User: The target is ribose-phosphate diphosphokinase from Moorena producens.

Target sequence: MDHLYAAPVLNQHFLDMGFDLDDVVVVSPDEGSIKRAVGHAKRLGNHLAIVDKRRKSASETQQANIIGGPIEGRIALMFDDMISTAGSICGAAQKVHDEGAKEIYVAATHGVFSGEAIQRLKSAPITGVVTTDTIPLPPEKTLEKFTVLTVAPLLGEAIKRIHHDESISDIFVSSR

Starting minibinder: QLEFFKYANKERLSEDDFKEKFKDNKNYAFDDTLKYVIEKGKTGLFIKGDYLYFIKKEGDSILYFSINTDDEYFQ

Predicted complex (target, then binder):
């Protein structure tokens, strides 16, 4: 199954924000997101960390099960293909916050925001949430920390290529 | 737990030899990672070319292994 590859849209947004990339760390919210995180990190300063959910030090206290980094004093960026109930990403954001991140951004192609997602995102130590306009965001699901990016240019390029019998394989990727 | 640790061929070098082998022109991410690993005893990550490296201090040495990112990257 193919899906829209919005990574360049998300990356360009953060580049346009003007961060010093040496202060940026891309954080994979779990082991399953490492491939995505490496792709973003290559474009955003090469600093990488992984939240390892196999937590549980002997002490039970939330020892930061963070591989890589360091995170302290940096702007942490976390990427996913969608945000649905937001439980997992808010949990990862809390661990990143506890590690001393200066700012925390969560970005996803699709802002589904089901169930308790809006309340969780409002309460989480997340500086900003970035999604695209692939899913309409009604007013009652809008927070001040939200930014919605348009994918219209990306879709327009795909339509143009189809009209000219050209490849769109770099715009739509197979899920694996 | 990352599945890569089960099957990785780990290598070991002194700190100086590791730094020399993986030295990159002005790659601040590598320098910061190595410093973090040495000073804090944590597992580090850095990207060089098509590889993701996992590194850890073991005694006076740096233990490390890598995976080829082209096998698991952009889809």
């Amino acid at each position: 199954m193919d899906h829209l590859y919005a990574a360049p849209v998300l990356n360009q947004h953060f580049l346009d924000m003007g961060f010093d990339l040496d202060d940026v760390v891309v954080v994979s919210p779990d082991e399953g997101s490492i491939k995505r995180a490496v792709g973003h990190a290559k474009r955003l300063g090469n600093h990488l960390a992984i939240v390892d959910k196999r937590r549980k030090s002997a002490s039970e206290t939330q020892q930061a099960n963070i591989i890589g980094g360091p995170i302290e004093g940096r702007i942490a960026l976390m990427f996913d293909d969608m945000i649905s109930t937001a439980g997992s990403i808010c949990g990862a954001a809390q661990k990143v916050h506890d590690e001393g991140a200066k700012e925390i951004y969560v970005a996803a192609t699709h802002g589904v925001f089901s169930g308790e997602a809006i309340q969780r995102l409002k309460s989480a130590p997340i500086t900003g949430v970035v999604t695209t306009d692939t899913i309409p965001l009604p007013p009652e699901k809008t927070l001040e920390k939200f930014t919605v990016l348009t994918v219209a240019p990306l879709l327009g390029e795909a339509i143009k290529r189809i009209h000219h019998d050209e490849s769109i394989s770099d715009i739509f990727v197979s899920s694996r | 737990q990352l599945e890569f640790f089960k099957y990785a061929n780990k290598e070991r070098l002194s700190e100086d030899d590791f730094k020399e082998k993986f030295k990159d022109n002005k790659n601040y991410a590598f320098d910061d990672t190595l410093k973090y690993v040495i000073e804090k005893g944590k597992t580090g990550l850095f990207i060089k070319g098509d590889y993701l490296y996992f590194i850890k201090k073991e005694g006076d040495s740096i233990l490390y292994f890598s995976i080829n990112t082209d096998d698991e990257y952009f889809q």

All structures and outcomes here come from computation, not experiment.

The binder's Leu52 rests against target Leu48, while its Tyr73 has no steady partner. Should a design with Leu52Glu and Tyr73Ile be expected to bind worse than the starting one?

Model: Yes, predicted binding is far worse, and no reliable bound arrangement emerges. Placing a charge against a hydrophobic patch is a likely cause, though Tyr73Ile may contribute.

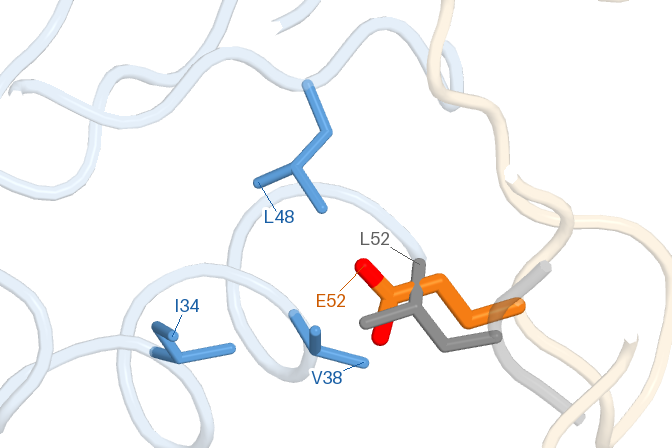
Binder Leu52Glu, with the old side chain gray, the new one orange, and target Ile34, Val38 and Leu48 blue. Only one of the repeated predictions is pictured each time, with dashes for its possible hydrogen bonds; some don't hold up in repeat predictions, and the text doesn't count them.

User: Is binding predicted to improve with Tyr28Asn and Leu52Lys? The binder's helical Tyr28 lies against target Asp22, and its strand residue Leu52 against target Leu48.

Model: No, it should be far worse, and again the binder cannot be placed with confidence. Both charges fare badly at position 52, suggesting a need for a nonpolar residue, although neither is tested alone.

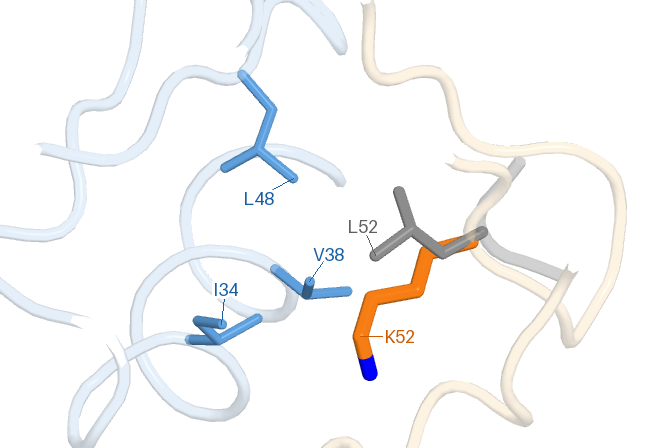
Binder Leu52Lys with target Ile34, Val38 and Leu48.

User: Sort Tyr28His with Leu52Trp, at those same positions facing target Asp22 and Leu48, into a predicted bin: stronger, weaker or unchanged.

Model: Weaker, in the prediction. Binder His28 hydrogen-bonds to target Asp22, and Trp52 meets target Ile34, Val38 and Ile50 instead of Leu48. These reasonable contacts don't explain the loss, though shape may matter alongside hydrophobicity.

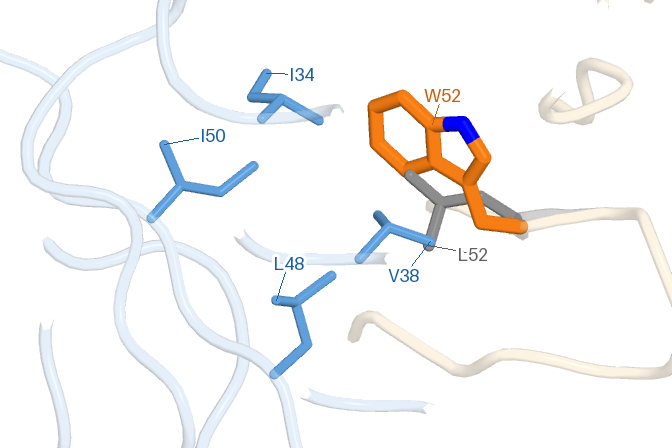
Binder Leu52Trp with target Ile34, Val38, Leu48 and Ile50.

User: Tell me whether Gln1Met with Gln75Tyr affects predicted binding. At the binder's ends, Gln1 has a backbone hydrogen bond with target Arg54, and Gln75 has no lasting contact.

Model: It doesn't appear to, so the start remains the running best. Met1 loses that bond, while Tyr75 lies against target Tyr5, Lys35 and Arg36. Gains and losses may cancel.

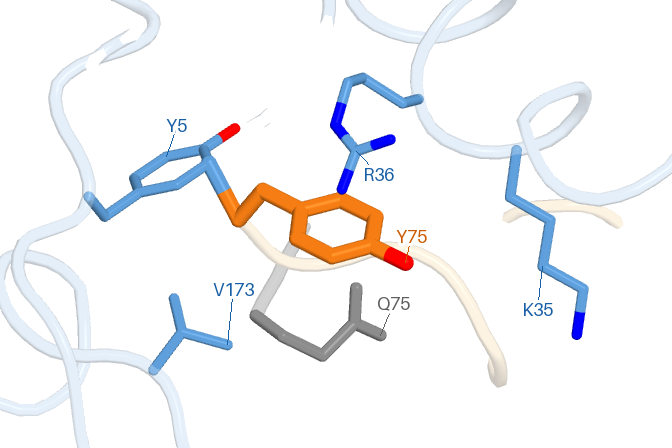
Binder Gln75Tyr with target Tyr5, Lys35 and Arg36, the old binder overlaid on the new pose.

User: In deciding what to keep, should we expect Tyr28Lys with Tyr73Leu to bind worse? Binder Tyr28 touches target Asp22, and Tyr73, in a loop, has no stable contact.

Model: No, it is predicted to bind better, and becomes the running best. Lys28 still touches target Asp22, and Leu73 remains unengaged. A positive side chain plausibly suits the acidic neighbour, but either substitution could be responsible.

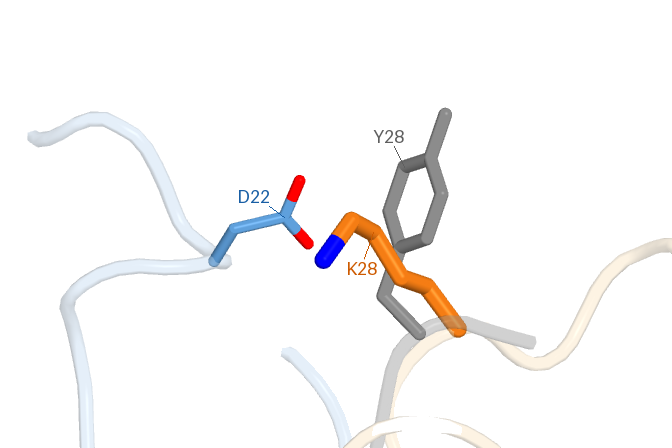
Binder Tyr28Lys with target Asp22.

User: Does modelled binding improve with Leu45Arg and Gln75Thr? The binder's strand residue Leu45 nestles against target Leu48, Ala49, Ile50, Ile67 and Gly68, while its Gln75 is free.

Model: No, it is predicted to be far worse, with no dependable pose. Arginine probably forces a long, charged side chain into a nonpolar site that cannot compensate for the water it sheds.

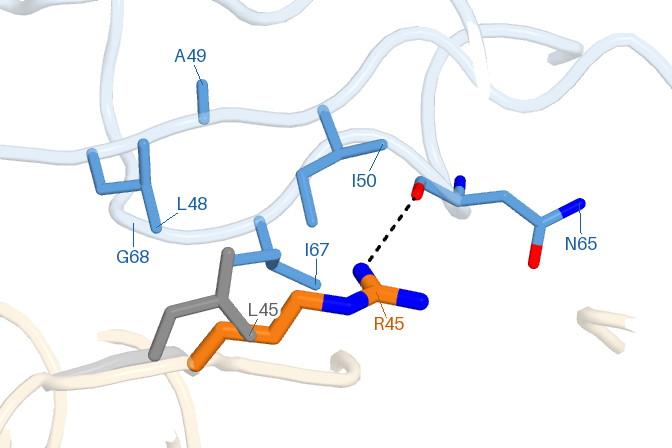
Binder Leu45Arg with target Leu48, Ala49, Ile50, Ile67 and Gly68.

User: Which predicted bin fits Leu45Ala with Phe54Leu: stronger, weaker or unchanged? Binder Leu45 covers that same patch, and Phe54, on the next strand, contacts target Ile67.

Model: Essentially no change is predicted, and the running best stays. Ala45 only grazes target Leu48 and Gly68, and Leu54 hardly reaches target Ile67. The patch apparently tolerates smaller nonpolar residues much better than a charge.

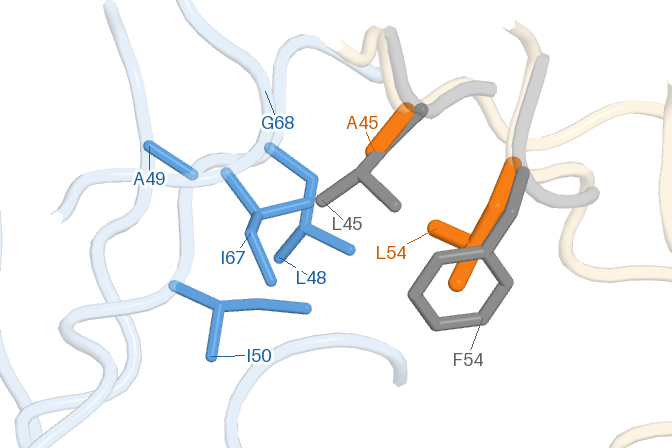
Binder Leu45Ala and Phe54Leu with target Leu48, Ile50, Ile67 and Gly68.

User: Do Gln1Glu and Leu45Met affect predicted binding? In the running best, Gln1 just brushes target Glu31, and Leu45 occupies the nonpolar patch.

Model: They seem to: computed binding weakens. Glu1 makes a backbone hydrogen bond with target Arg54, and Met45 keeps the patch contacts except target Ala49. Flexible methionine may fit less neatly, or the new charge may be responsible.

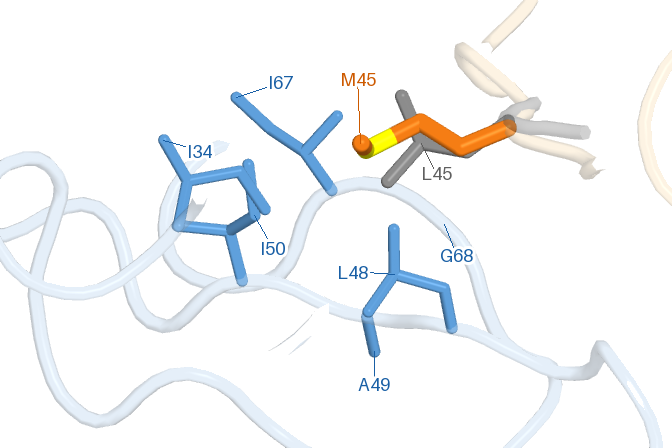
Binder Leu45Met with target Leu48, Ala49, Ile50 and Ile67.

User: Should we expect worse binding from Gln1Glu with Lys28Tyr? Binder Gln1 skims target Glu31, and Lys28 sits against target Asp22.

Model: Yes, it is predicted to be worse than the running best. Glu1 lightly contacts target Asp52 and Asn65, and the restored Tyr28 scarcely meets target Asp22. This fits a preference for lysine at 28, but Gln1Glu now appears in two losing designs and could share the blame.

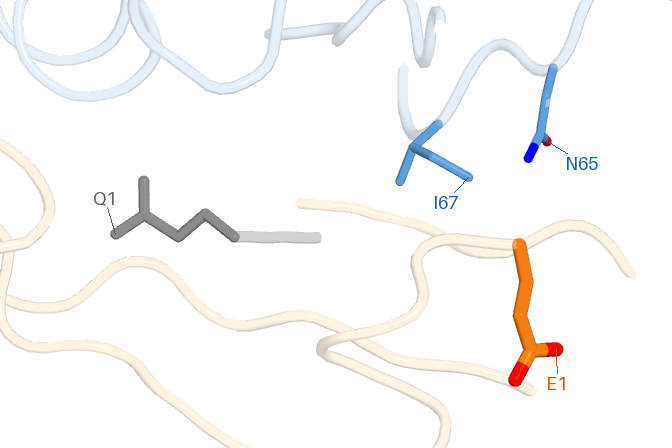
Binder Gln1Glu with target Asn65 and Ile67, the old binder overlaid on the new pose.

User: Is the binder predicted to bind better with Leu45Phe and Leu52Tyr? Its Leu45 spans the patch from target Leu48 to Ile67, and its Leu52 now touches target Val38 and Leu48.

Model: No, it should bind worse. Phe45 keeps only target Leu48 and Ile50, Tyr52 meets target Ile34 and Val38, and binder Ile47 loses target Lys42. Bulky rings may stop these strands from seating closely.

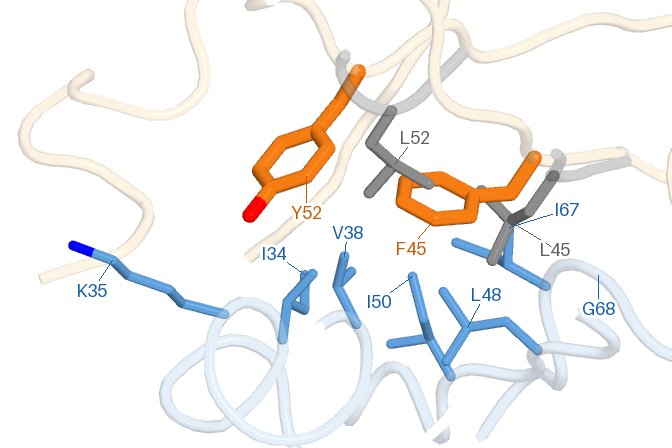
Binder Leu45Phe and Leu52Tyr with target Ile34, Val38, Leu48 and Ile50.

User: Classify Asp32Asn with Thr33His as predicted stronger, weaker or unchanged. The binder's helical Asp32 hydrogen-bonds to target His47 and forms a salt bridge with target Arg74; its Thr33 grazes target Gly69.

Model: A weaker binder is predicted. His33 gains a hydrogen bond to the backbone of target Gly69, but Asn32 has no steady partner, and binder Lys28 and Ala29 lose their contacts. Removing the negative charge probably loosens an anchor for this helix.

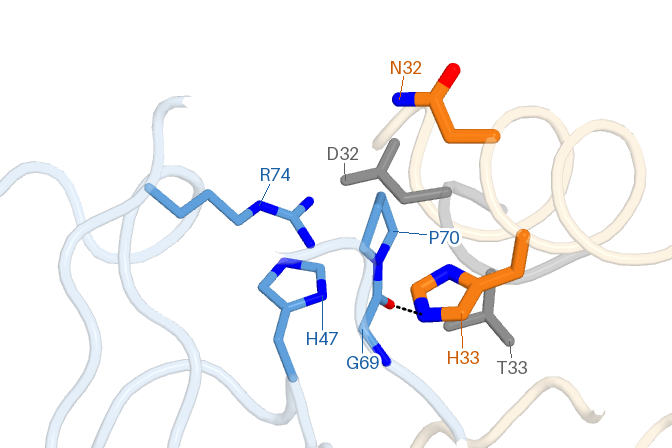
Binder Asp32Asn and Thr33His with target His47, Gly69, Pro70 and Arg74.

User: Tell me whether Gln1Lys with Ala29Gln alters modelled binding. Binder Gln1 brushes target Glu31, and helical Ala29 tucks against target Asn46 and His47.

Model: It seems to: predicted binding weakens. Lys1 finds no stable partner. Gln29 keeps alanine's neighbours, but binder Asp32 loses its hydrogen bond to target His47, so the longer side chain may nudge the helix aside.

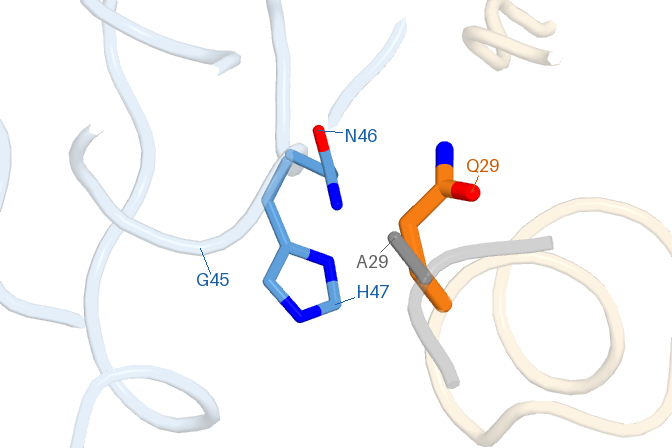
Binder Ala29Gln with target Gly45, Asn46 and His47.

User: Is Tyr36Phe with Gly44Pro expected to bind worse than the running best? The binder's helical Tyr36 leans on target Gly69 and Pro70, and its strand residue Gly44 just reaches target Gly68.

Model: Yes, far worse in the prediction. Phe36 retains only target Pro70, and Pro44 still skims target Gly68. The strand gains backbone hydrogen bonds to target Asn46 and Leu48, while binder Ala29, Asp32 and Leu45 lose contacts. Rigid proline may shift the strand, though the contacts don't readily explain so large a drop.

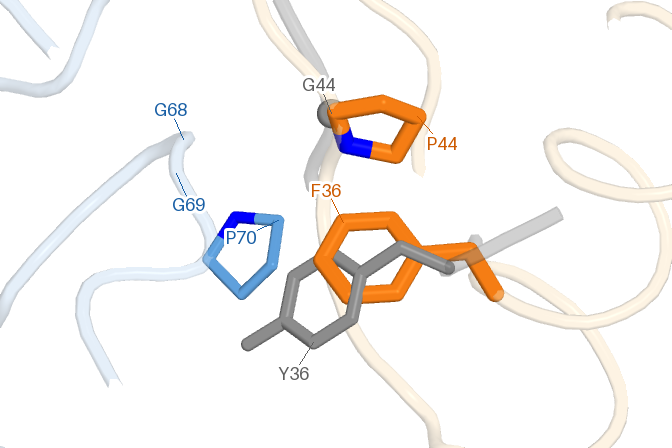
Binder Tyr36Phe and Gly44Pro with target Gly68, Gly69 and Pro70.

User: Does predicted binding improve with Asp71His and Gln75Asn? Both old residues lie in the binder's tail, without consistent target contacts.

Model: Yes, it should bind better, and this becomes the running best. His71 remains unengaged, and Asn75 lightly touches target Lys35 and Arg176. Elsewhere, binder Asp70 gains a salt bridge with target Lys35, and binder Glu3 settles against target Glu31. The benefit may be indirect, through repositioning of the tail, and neither substitution can be credited alone.

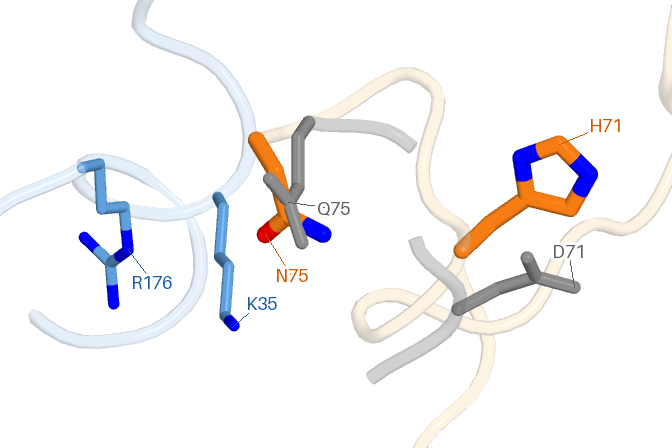
Binder Asp71His and Gln75Asn with target Lys35 and Arg176.

User: Sort Glu3Asp with Phe4Tyr by predicted binding: stronger, weaker or unchanged. Both old residues, in the binder's first helix, have backbone hydrogen bonds with target Glu31.

Model: About unchanged in the prediction, so the running best stands. Asp3 disengages, and Tyr4 only brushes target Glu31 and Ile34. Binder Thr43 gains contact with target Ile67 and a backbone hydrogen bond with target Gly68, perhaps compensating.

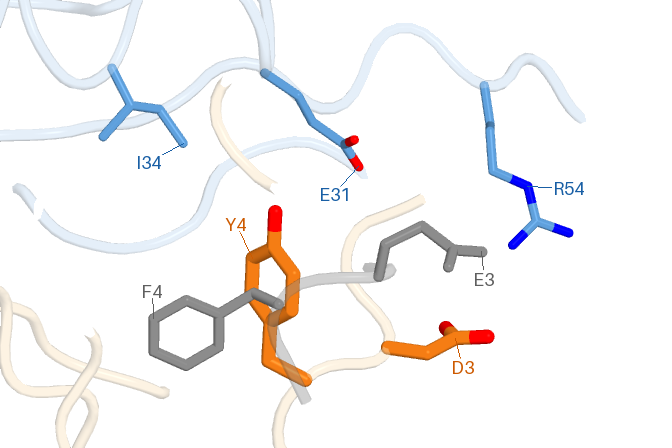
Binder Glu3Asp and Phe4Tyr with target Glu31, Ile34 and Arg54, the old binder overlaid on the new pose.

User: Do Leu2Arg and Asn75His affect computed binding? The binder's loop residue Leu2 rests on target Glu31, Asp52 and Ile67, and its Asn75 grazes target Lys35 and Arg176.

Model: They appear to: predicted binding weakens. Arg2 lies near target Arg54, His75 hardly touches target Gly32, and the hydrogen bonds to target Glu31 disappear. The previous design tolerates losing those bonds, so repulsion between the arginines is a likelier explanation.

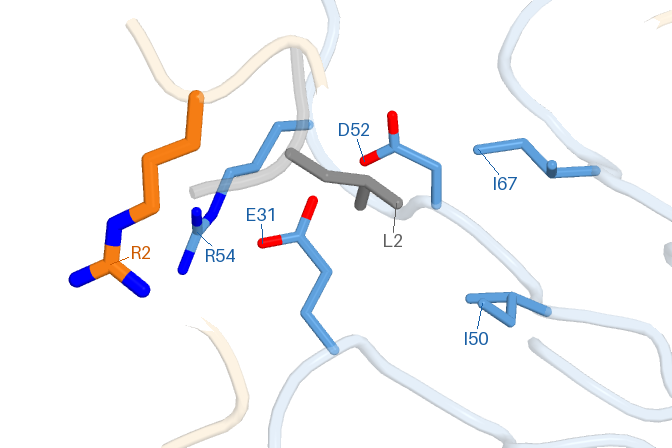
Binder Leu2Arg with target Glu31, Asp52, Arg54 and Ile67.

User: Which design is best overall?

Model: The one carrying Tyr28Lys, Asp71His, Tyr73Leu and Gln75Asn. It is predicted to bind far better than the start, with a confidently modelled interface.

Final sequence: QLEFFKYANKERLSEDDFKEKFKDNKNKAFDDTLKYVIEKGKTGLFIKGDYLYFIKKEGDSILYFSINTDHELFN

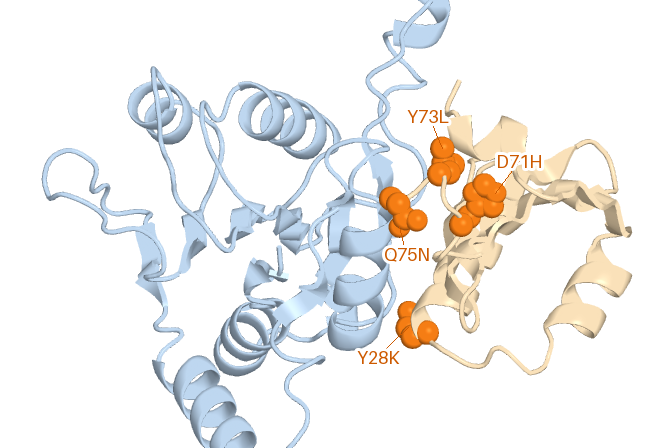
The final complex, with the target pale blue, the binder pale orange and side chains that differ from the start as orange spheres.

User: What does this target want from a binder?

Model: The predictions favor a nonpolar strand face, with binder Leu45, Ile47 and Phe54 covering target Val38, Leu48, Ile50 and Ile67, and leucine retained nearby at 52. Smaller nonpolar residues at 45 and 54 are tolerated together.

Along the binder's helix, they favor lysine at 28 beside target Asp22, a small residue at 29 against target Asn46 and His47, aspartate at 32 for target His47 and Arg74, and tyrosine at 36 on target Pro70. Near the binder's ends, nonpolar Leu2 reaches target Ile67, Phe74 lies on target Ile34 and Lys35, and acidic Asp70 pairs with that lysine.

They disfavor charges or large rings at binder positions 45 and 52, extra bulk at 29, loss of the charge at 32, proline at 44 and a positive residue near target Arg54. Because the substitutions come in pairs, each single-position preference remains an inference.